Interviewer: The target is a gamma-butyrobetaine hydroxylase-like N-terminal domain-containing protein from a Planctomycetota bacterium: MIEPVRMTQPSPELLLLTWKDGMESLHRGCELRRKCPCAGCIDEFTGAPILDPSTVPDDIQIRKIEVVGRYALRFLFSDGHDTGLFTFKFLRELAVKAQGQD

The starting nanobody, numbered sequentially, is: QVQLQESGGGLVQAGGSLRLSCAASGNISGIIVTGWYRQAPGKEREFVASILRDGRTYYADSVKGRFTISRDNAKNTVYLQMNSLKPEDTAVYYCAVALGELRGGTNGYDYWGQGTQVTVSS

Here is the predicted structure of the unmutated complex.
């Protein structure tokens, strides 16, 4: 399983991950917040988005990062939101998709 | 272990310039980000600028166009050139470095300097 080996914030609005295979991915806090998979942001029954992404400011900050088990990160965002569990698989999928959509 | 020493702070008139230095020593080969933060009395510490190992730089909106972060690898020193200084730039400026160890669960910088005072008078 591909997993991150390093994590840092170049700025409060950014997350830099280095993956075991050498890939680096730069994630904007606003993009992570807009794709938060928690029950307040995604309807658990239908899978439809609950969160209106336009309500997330472009400069939202990641205030705290917690490593959960060996498989995920939890973020505290500057809007107070901290309920999403961002699996390494999910983060890797986001990173690959962003590089392909250049 | 990494030791950081800031220098270059002082008193300057509004519109003036200062250059801060952050010299790093110890086990520095693992540093992936070096950054500058500042803290004014009664306020939380805030991001100013950072430089990555690969040379990319990032700035807080409040300093873009006025401050420049740079690195001299031969001296293991990161600089913050601060131009067009304003009274609201008055703060203690801290240098910090990140090694980015995932297993520690940290979301910030691993080592911090002692800070250097910058005072901008009107």
């Amino acid at each position: 399983m591909i997993e991150p080996v390093r994590m840092t914030q170049p700025s409060p609005e950014l997350l830099l991950l280095t993956w075991k295979d050498g890939m680096e991915s730069l994630h904007r806090g606003c993009e992570l917040r807009r794709k938060c998979p928690c029950a307040g942001c995604i309807d658990e029954f239908t899978g439809a988005p609950i969160l209106d992404p336009s309500t997330v400011p472009d400069d939202i900050q990641i205030r705290k990062i917690e490593v959960v088990g060996r498989y995920a990160l939890r973020f505290l965002f500057s809007d107070g939101h901290d309920t999403g569990l961002f699996t390494f698989k999910f983060l890797r999928e986001l990173a690959v998709k962003a590089q392909g959509q250049d | 272990q990494v030791q950081l020493q800031e220098s270059g702070g002082g008193l300057v008139q509004a519109g003036g310039s200062l250059r801060l230095s952050c010299a790093a020593s110890g086990n520095i080969s693992g540093i992936i980000v070096t950054g500058w933060y500042r803290q004014a009395p009664g306020k939380e510490r805030e991001f100013v600028a950072s430089i990555l190992r690969d040379g990319r730089t990032y700035y807080a909106d409040s300093v873009k166009g006025r401050f420049t972060i740079s690195r001299d690898n031969a001296k293991n020193t990161v600089y913050l050139q601060m131009n067009s200084l304003k009274p609201e730039d008055t703060a203690v400026y801290y240098c910090a470095v990140a090694l980015g160890e995932l297993r520690g669960g940290t979301n910030g910088y691993d080592y911090w300097g002692q800070g250097t005072q910058v005072t901008v008078s009107s």

Designer: The structures and binding effects described here, however plausible, are predictions rather than measurements.

Interviewer: In the nanobody's CDR2, Arg56 forms a salt bridge with target Glu24, and Tyr58 rests on target Pro10 and Leu14. Is predicted binding diminished in the p.Arg56Asp/p.Tyr58Trp variant?

Designer: Yes, diminished, so the start remains the parent sequence. Trp58 meets target Leu14 and Leu26, but Asp56 has no lasting partner. Nanobody Arg53 takes over the bridge, apparently without making up the loss.

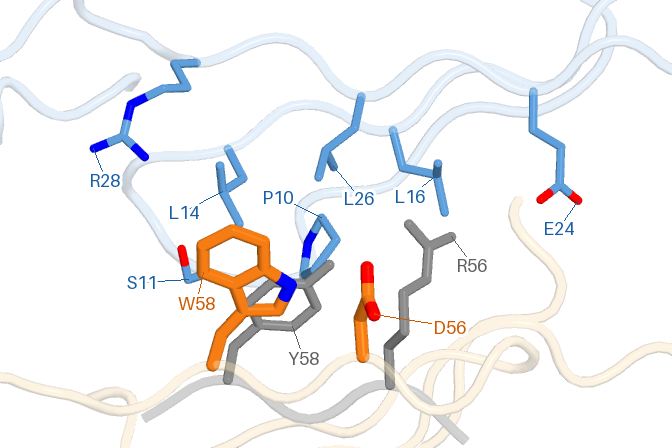
The p.Arg56Asp/p.Tyr58Trp swaps near target Pro10, Leu14, Glu24 and Leu26, with old side chains gray, new ones orange and target residues blue. Here and below, any dashes link polar atoms that lie close in one sampled model; the discussion ignores those that don't recur across predictions.

Interviewer: Leu102 in CDR3 lies against target Pro4 and Met7. Does predicted binding rise after p.Arg56Thr/p.Leu102Tyr, which also replaces the bridging arginine?

Designer: No, it falls. Thr56 loses the bridge, Tyr102 only grazes the target, and nanobody Gly100 loses its backbone hydrogen bond with target Met7. Either swap could be responsible.

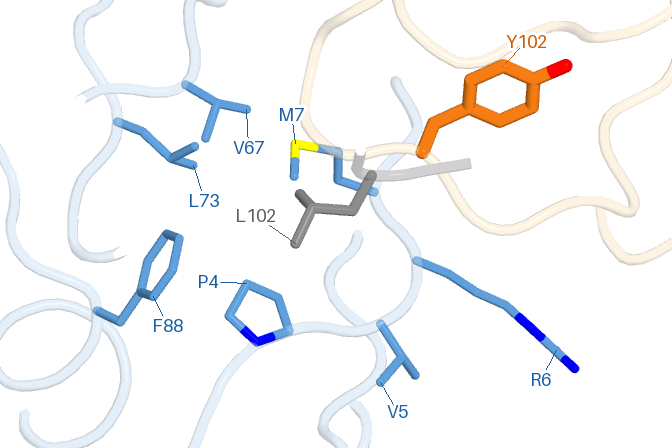
The p.Leu102Tyr swap near target Pro4, Val5, Arg6 and Met7.

Interviewer: Ala98 brushes target Thr8, while Tyr58 covers target Pro10 and Leu14. Is p.Tyr58Arg/p.Ala98Arg predicted to bind more strongly?

Designer: No, it appears to bind far more weakly, with no reliable placement on the target. Charged arginines may suit these uncharged surfaces poorly.

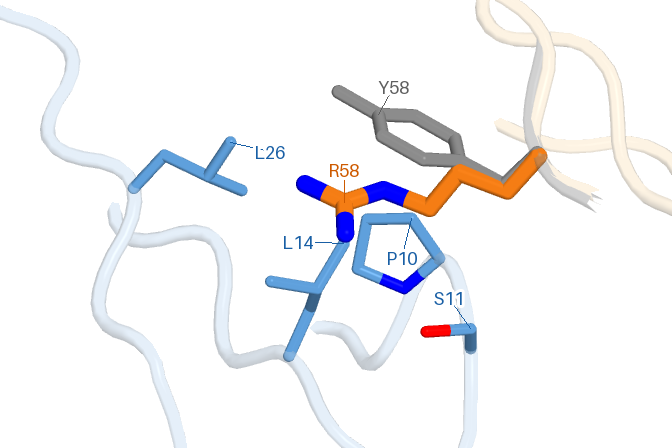
The p.Tyr58Arg swap, overlaid on the parent pose, near target Pro10 and Leu14.

Interviewer: Gly100 pairs backbones with target Met7, and Tyr109 skims target Gln9 and Pro10. Is computed binding diminished in p.Gly100Val/p.Tyr109Trp?

Designer: Yes, greatly, and no dependable complex emerges. Valine might obstruct the close backbone approach that glycine allows, though the tryptophan could contribute.

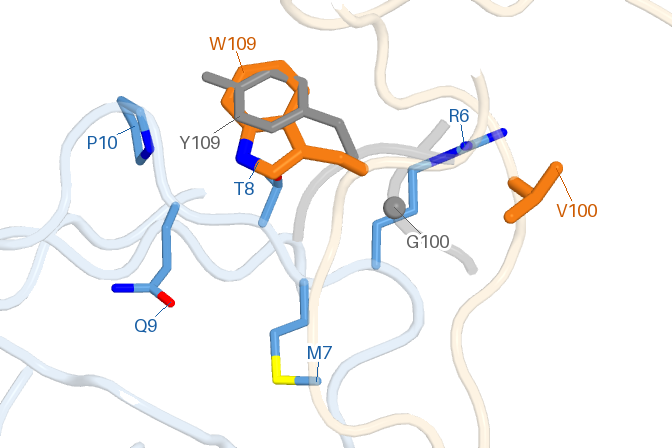
The p.Gly100Val/p.Tyr109Trp swaps, overlaid on the parent pose, near target Met7, Gln9 and Pro10.

Interviewer: Ser50 hydrogen-bonds to the backbone of target Pro10, while Arg103 has no stable contact. Does modelled binding rise after p.Ser50Asp/p.Arg103His?

Designer: No, it falls sharply, leaving the binding geometry uncertain. One possible reason is that aspartate cannot donate a hydrogen bond as serine does.

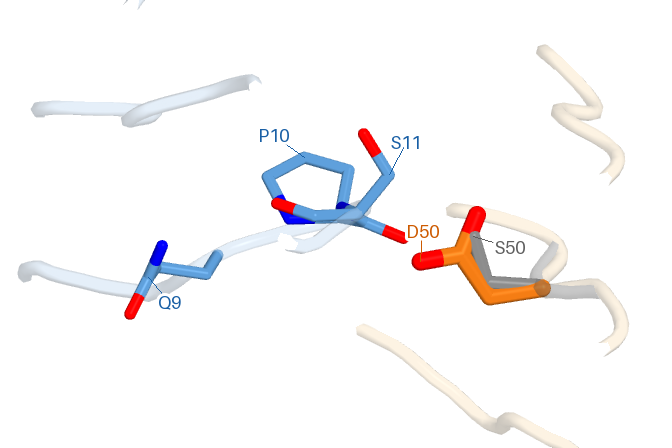
The p.Ser50Asp swap, overlaid on the parent pose, near target Pro10.

Interviewer: Asp54 sits near the like-charged target Glu24, Gly105 grazes target Ile65, and Thr106 has no regular partner. Is p.Asp54Leu/p.Gly105Asp/p.Thr106His predicted to bind more strongly?

Designer: No, it appears comparable and is not kept. Leu54 removes one charge conflict, but Asp105 introduces another beside target Glu66, perhaps cancelling the benefit. His106 makes only light contact.

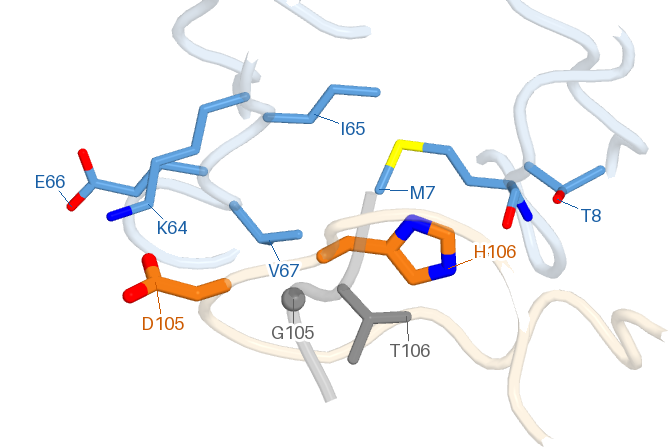
The p.Gly105Asp/p.Thr106His swaps near target Met7, Ile65 and Glu66.

Interviewer: Tyr58 contacts target Pro10 and Leu14, and Leu102 contacts target Pro4 and Met7. Is expected binding diminished in p.Tyr58Ile/p.Leu102Gln?

Designer: No, it is about the same, and the parent sequence stays. The nanobody shifts, with Ile58 retaining target Leu14 and Gln102 making a backbone hydrogen bond to target Arg6. New contacts may offset those lost.

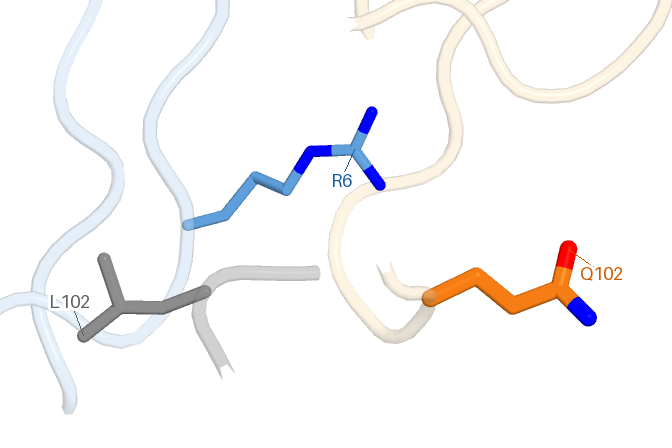
The p.Leu102Gln swap near target Arg6, with the old binder overlaid on the new pose.

Interviewer: Ser50 bonds to target Pro10, and Arg56 to target Glu24. Does predicted binding rise after p.Ser50Ile/p.Arg56Ile?

Designer: No, it falls steeply, with no trustworthy pose. Isoleucine's side chain can supply neither polar interaction, which plausibly explains the drop.

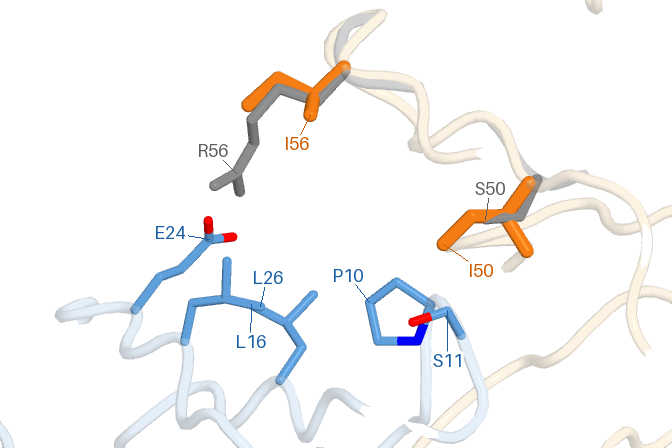
The p.Ser50Ile/p.Arg56Ile swaps, overlaid on the parent pose, near target Pro10 and Glu24.

Interviewer: Ala98 and Gly105 lightly touch target Thr8 and Ile65 respectively, and Thr106 holds nothing steadily. Is p.Ala98Ser/p.Gly105Tyr/p.Thr106Phe predicted to bind more strongly?

Designer: Yes, it appears to, and it becomes the parent sequence. Ser98 hydrogen-bonds to target Thr8, and Tyr105 leans on target Glu66. Phe106 nestles against target Met7, Thr8, Gln9 and Ile65, while the loop pairs backbones with target Ile65 and Val67. Engaging this strand probably helps, though no single swap can be credited.

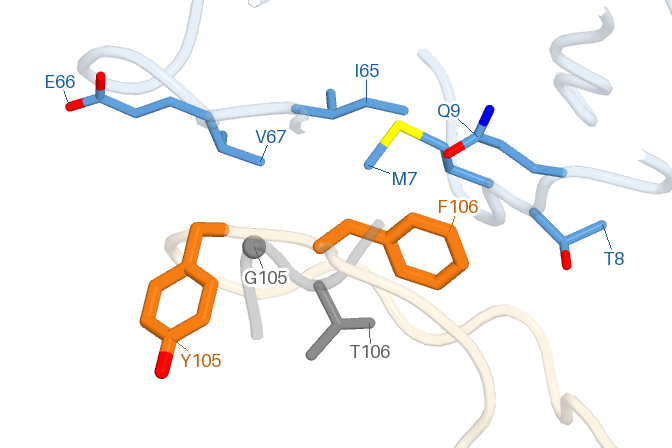
The p.Gly105Tyr/p.Thr106Phe swaps near target Met7, Ile65 and Glu66.

Interviewer: Ser50, Leu99 and Gly100 hydrogen-bond with target Pro10, Arg6 and Met7 respectively. Is modelled binding diminished in p.Ser50Ile/p.Leu99Gln/p.Gly100Gln?

Designer: Yes, severely. The nanobody moves and those bonds disappear. Ile50 settles against target Pro10 and Leu26, but the glutamines make only glancing contacts, seemingly a poor exchange.

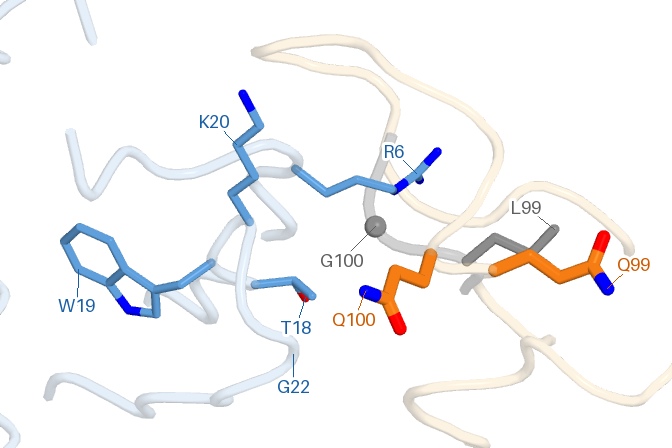
The p.Leu99Gln/p.Gly100Gln swaps near target Arg6 and Thr18, with the old binder overlaid on the new pose.

Interviewer: Ile32 in CDR1 rests on target Thr8, and Tyr105 on target Glu66. Does computed binding rise after p.Ile32Glu/p.Tyr105Gly?

Designer: Yes, it rises, and both swaps carry forward. Glu32 forms a salt bridge with target Arg6, as does framework Glu44 with target Arg63. The restored Gly105 pairs backbones with target Ile65. Together these apparently outweigh the lost hydrogen bonds to target Thr8 and Val67.

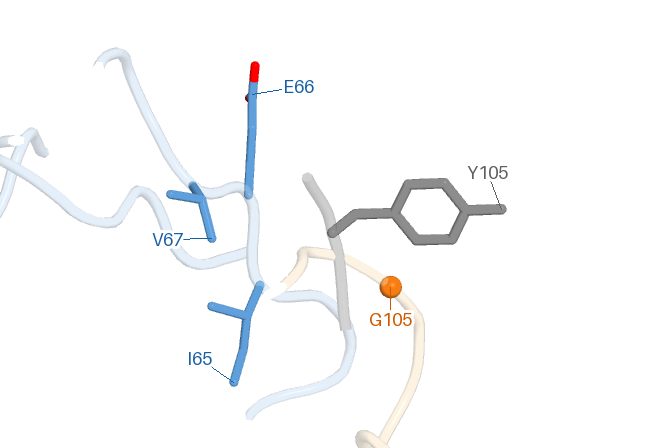
The p.Tyr105Gly swap near target Ile65, Glu66 and Val67.

Interviewer: Ser98 now only brushes target Thr8, while Gly100 still bonds to target Met7. Is p.Ser98Val/p.Gly100Arg predicted to bind more strongly?

Designer: No, it appears to bind more weakly. Val98 has no persistent contact, and Arg100 just reaches target Arg6. Losing the backbone bond at position 100 is a likely cause.

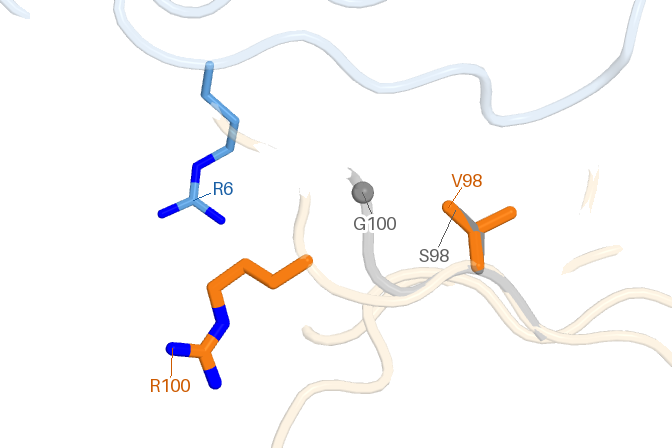
The p.Ser98Val/p.Gly100Arg swaps near target Arg6, with the old binder overlaid on the new pose.

Interviewer: Gly104 skims target Ile65 and Val67, and Phe106 now lies on target Lys64. Is predicted binding diminished in p.Gly104Ser/p.Phe106Thr?

Designer: No, it is roughly unchanged, so the parent sequence stands. Ser104 hydrogen-bonds to the backbone of target Val67, and Thr106 keeps the contact with target Lys64. Losing the bridge to target Arg63 may balance the gain.

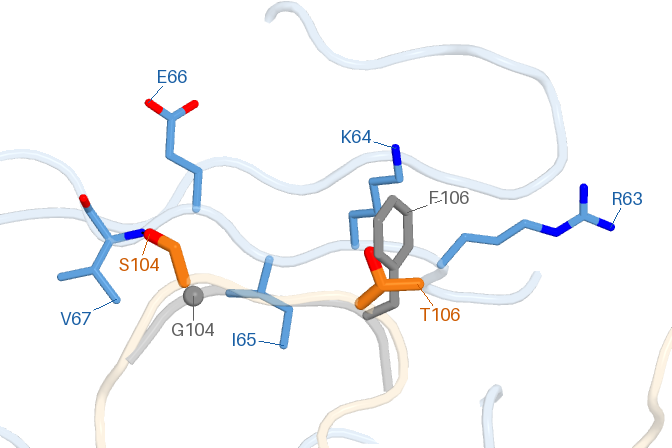
The p.Gly104Ser/p.Phe106Thr swaps near target Arg63, Lys64 and Val67.

Interviewer: Gly100 bonds to target Met7, Gly104 grazes target Ile65 and Val67, and Asn107 brushes target Gln9, Ile62 and Arg63. Does expected binding rise after p.Gly100Ile/p.Gly104Lys/p.Asn107Ser?

Designer: No, it falls a long way. Ser107 meets target Lys64, but Ile100 loses the backbone bond and Lys104 finds no steady partner. The loop may need glycine's compactness at position 100.

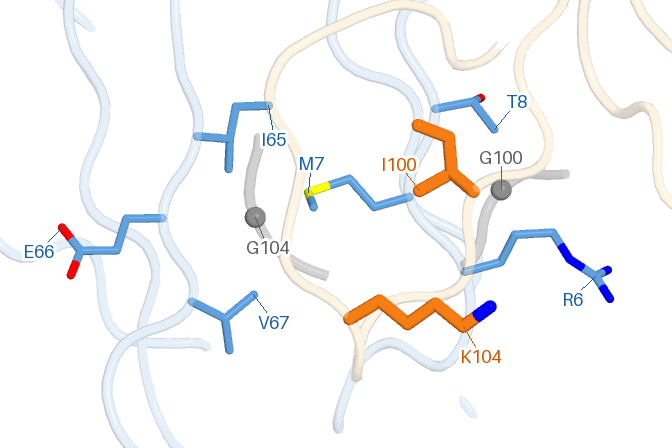
The p.Gly100Ile/p.Gly104Lys swaps near target Arg6, Met7 and Val67.

Interviewer: Glu101 scarcely contacts target Met7, while Phe106 rests on target Lys64. Is p.Glu101Met/p.Phe106His predicted to bind more strongly?

Designer: No, it appears comparable and is set aside. Met101 stays peripheral, and His106 lightly touches target Arg63, Lys64 and Ile65. Phenylalanine seems dispensable in this parent sequence.

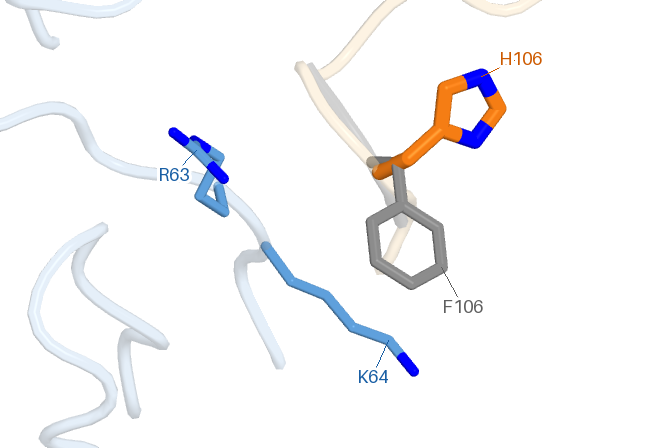
The p.Phe106His swap near target Arg63 and Lys64.

Interviewer: Ser50 bonds to target Pro10, and Ser98 grazes target Thr8. Is computed binding diminished in p.Ser50Asp/p.Ser98Tyr?

Designer: Yes, drastically, and no credible arrangement emerges. Losing the hydroxyl at position 50 or crowding position 98 could each explain it.

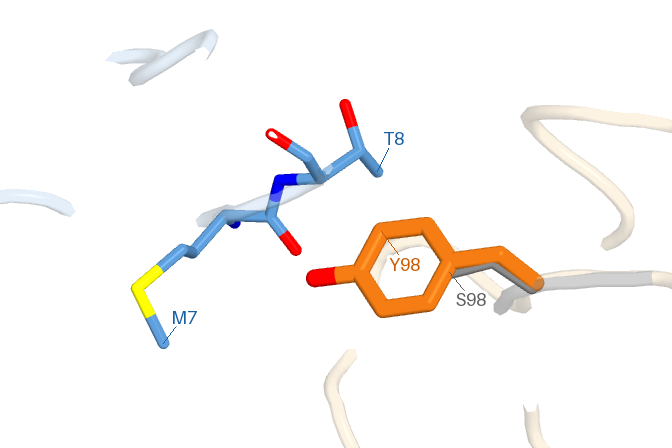
The p.Ser98Tyr swap, overlaid on the parent pose, near target Met7 and Thr8.

Interviewer: Glu32 and Arg56 bridge to target Arg6 and Glu24, and Tyr58 covers target Pro10 and Leu14. Does modelled binding rise after p.Glu32Leu/p.Arg56Ala/p.Tyr58Phe?

Designer: No, it falls heavily. Leu32 still lies against target Arg6, and Phe58 keeps the ring's contacts while adding target Leu26. Both salt bridges vanish, suggesting that this packing cannot replace charge pairing.

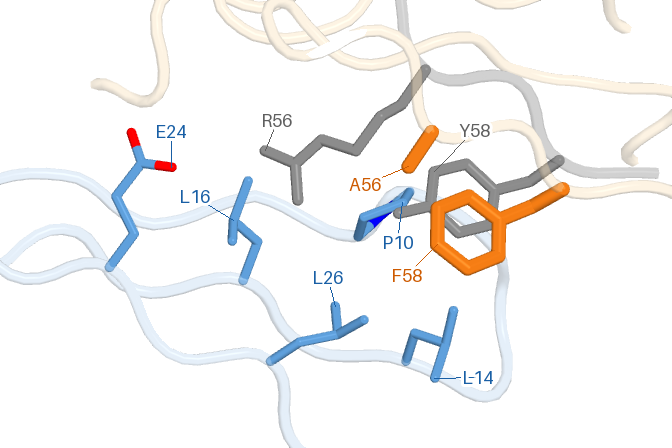
The p.Arg56Ala/p.Tyr58Phe swaps near target Pro10, Leu14, Glu24 and Leu26.

Interviewer: Gly108 and Tyr109 both brush target Gln9, and the tyrosine also skims target Pro10. Is p.Gly108Leu/p.Tyr109Leu predicted to bind more strongly?

Designer: Yes, it appears stronger and becomes the parent sequence. Leu108 fits against target Met7, Thr8, Gln9 and Ile65, while Leu109 has no lasting contact. Filling the space between these strands is the likely benefit, although the swaps are not tested separately.

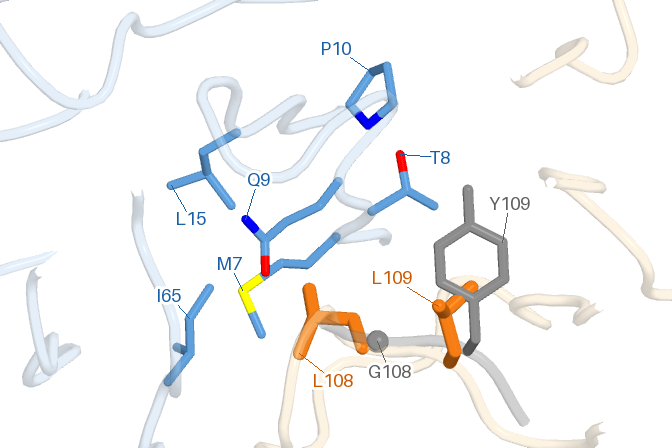
The p.Gly108Leu/p.Tyr109Leu swaps near target Met7, Thr8, Gln9 and Ile65.

Interviewer: With Leu108 on that patch and Phe106 on target Lys64, is predicted binding diminished in p.Phe106Met/p.Leu108Trp?

Designer: Yes, diminished. Trp108 reaches target Leu15 and hydrogen-bonds to target Gln9 but gives up target Met7, and Met106 only grazes target Ile65. Tryptophan may fit less well than leucine, though the methionine could share the blame.

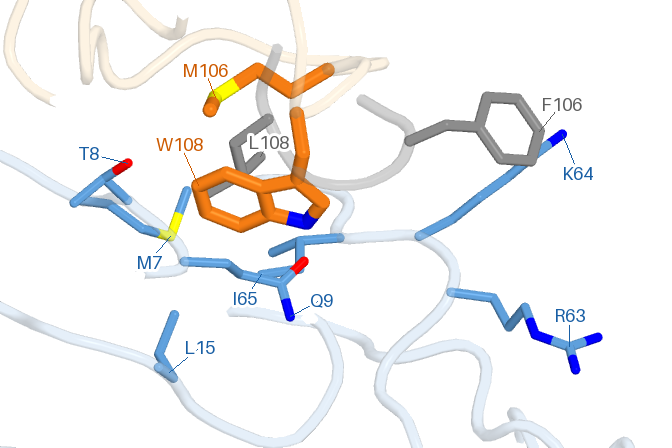
The p.Phe106Met/p.Leu108Trp swaps near target Met7, Gln9, Leu15 and Lys64.

Interviewer: Which design comes out best overall?

Designer: The p.Ile32Glu/p.Ala98Ser/p.Thr106Phe/p.Gly108Leu/p.Tyr109Leu variant, which has a confidently modelled interface and is predicted to bind far better than the start. Its sequence is: QVQLQESGGGLVQAGGSLRLSCAASGNISGIEVTGWYRQAPGKEREFVASILRDGRTYYADSVKGRFTISRDNAKNTVYLQMNSLKPEDTAVYYCAVSLGELRGGFNLLDYWGQGTQVTVSS

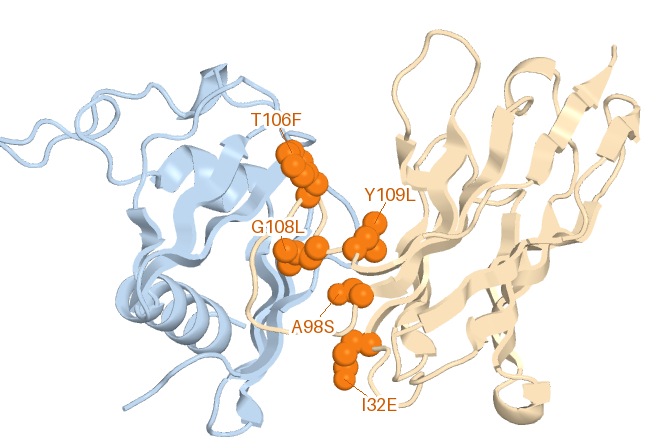
The whole final complex, with the target pale blue, the nanobody pale orange and side chains that differ from the start as orange spheres.

Interviewer: What does this target want from a binder?

Designer: The predictions favor complementary charges: nanobody Glu32 and Glu44 facing target Arg6 and Arg63, and nanobody Arg56 facing target Glu24. Around target Pro10, they favor a small hydrogen-bond donor, Ser50, with hydrophobic support from nanobody Phe47, Leu52 and Tyr58.

In CDR3, they favor backbone pairing from Gly100, Gly105 and Asn107 to target Met7, Ile65 and Arg63 respectively. Medium-sized hydrophobic side chains complete the fit, with Leu102 on target Pro4 and Met7, and Leu108 between target Met7 and Ile65. Position 106 appears more tolerant, accepting threonine or histidine.

They argue against replacing nanobody Ser50, Arg56 or Gly100, or putting a bulky residue at position 98. Every variant that does so has weaker predicted binding, although each carries other swaps, so the individual causes remain inferences.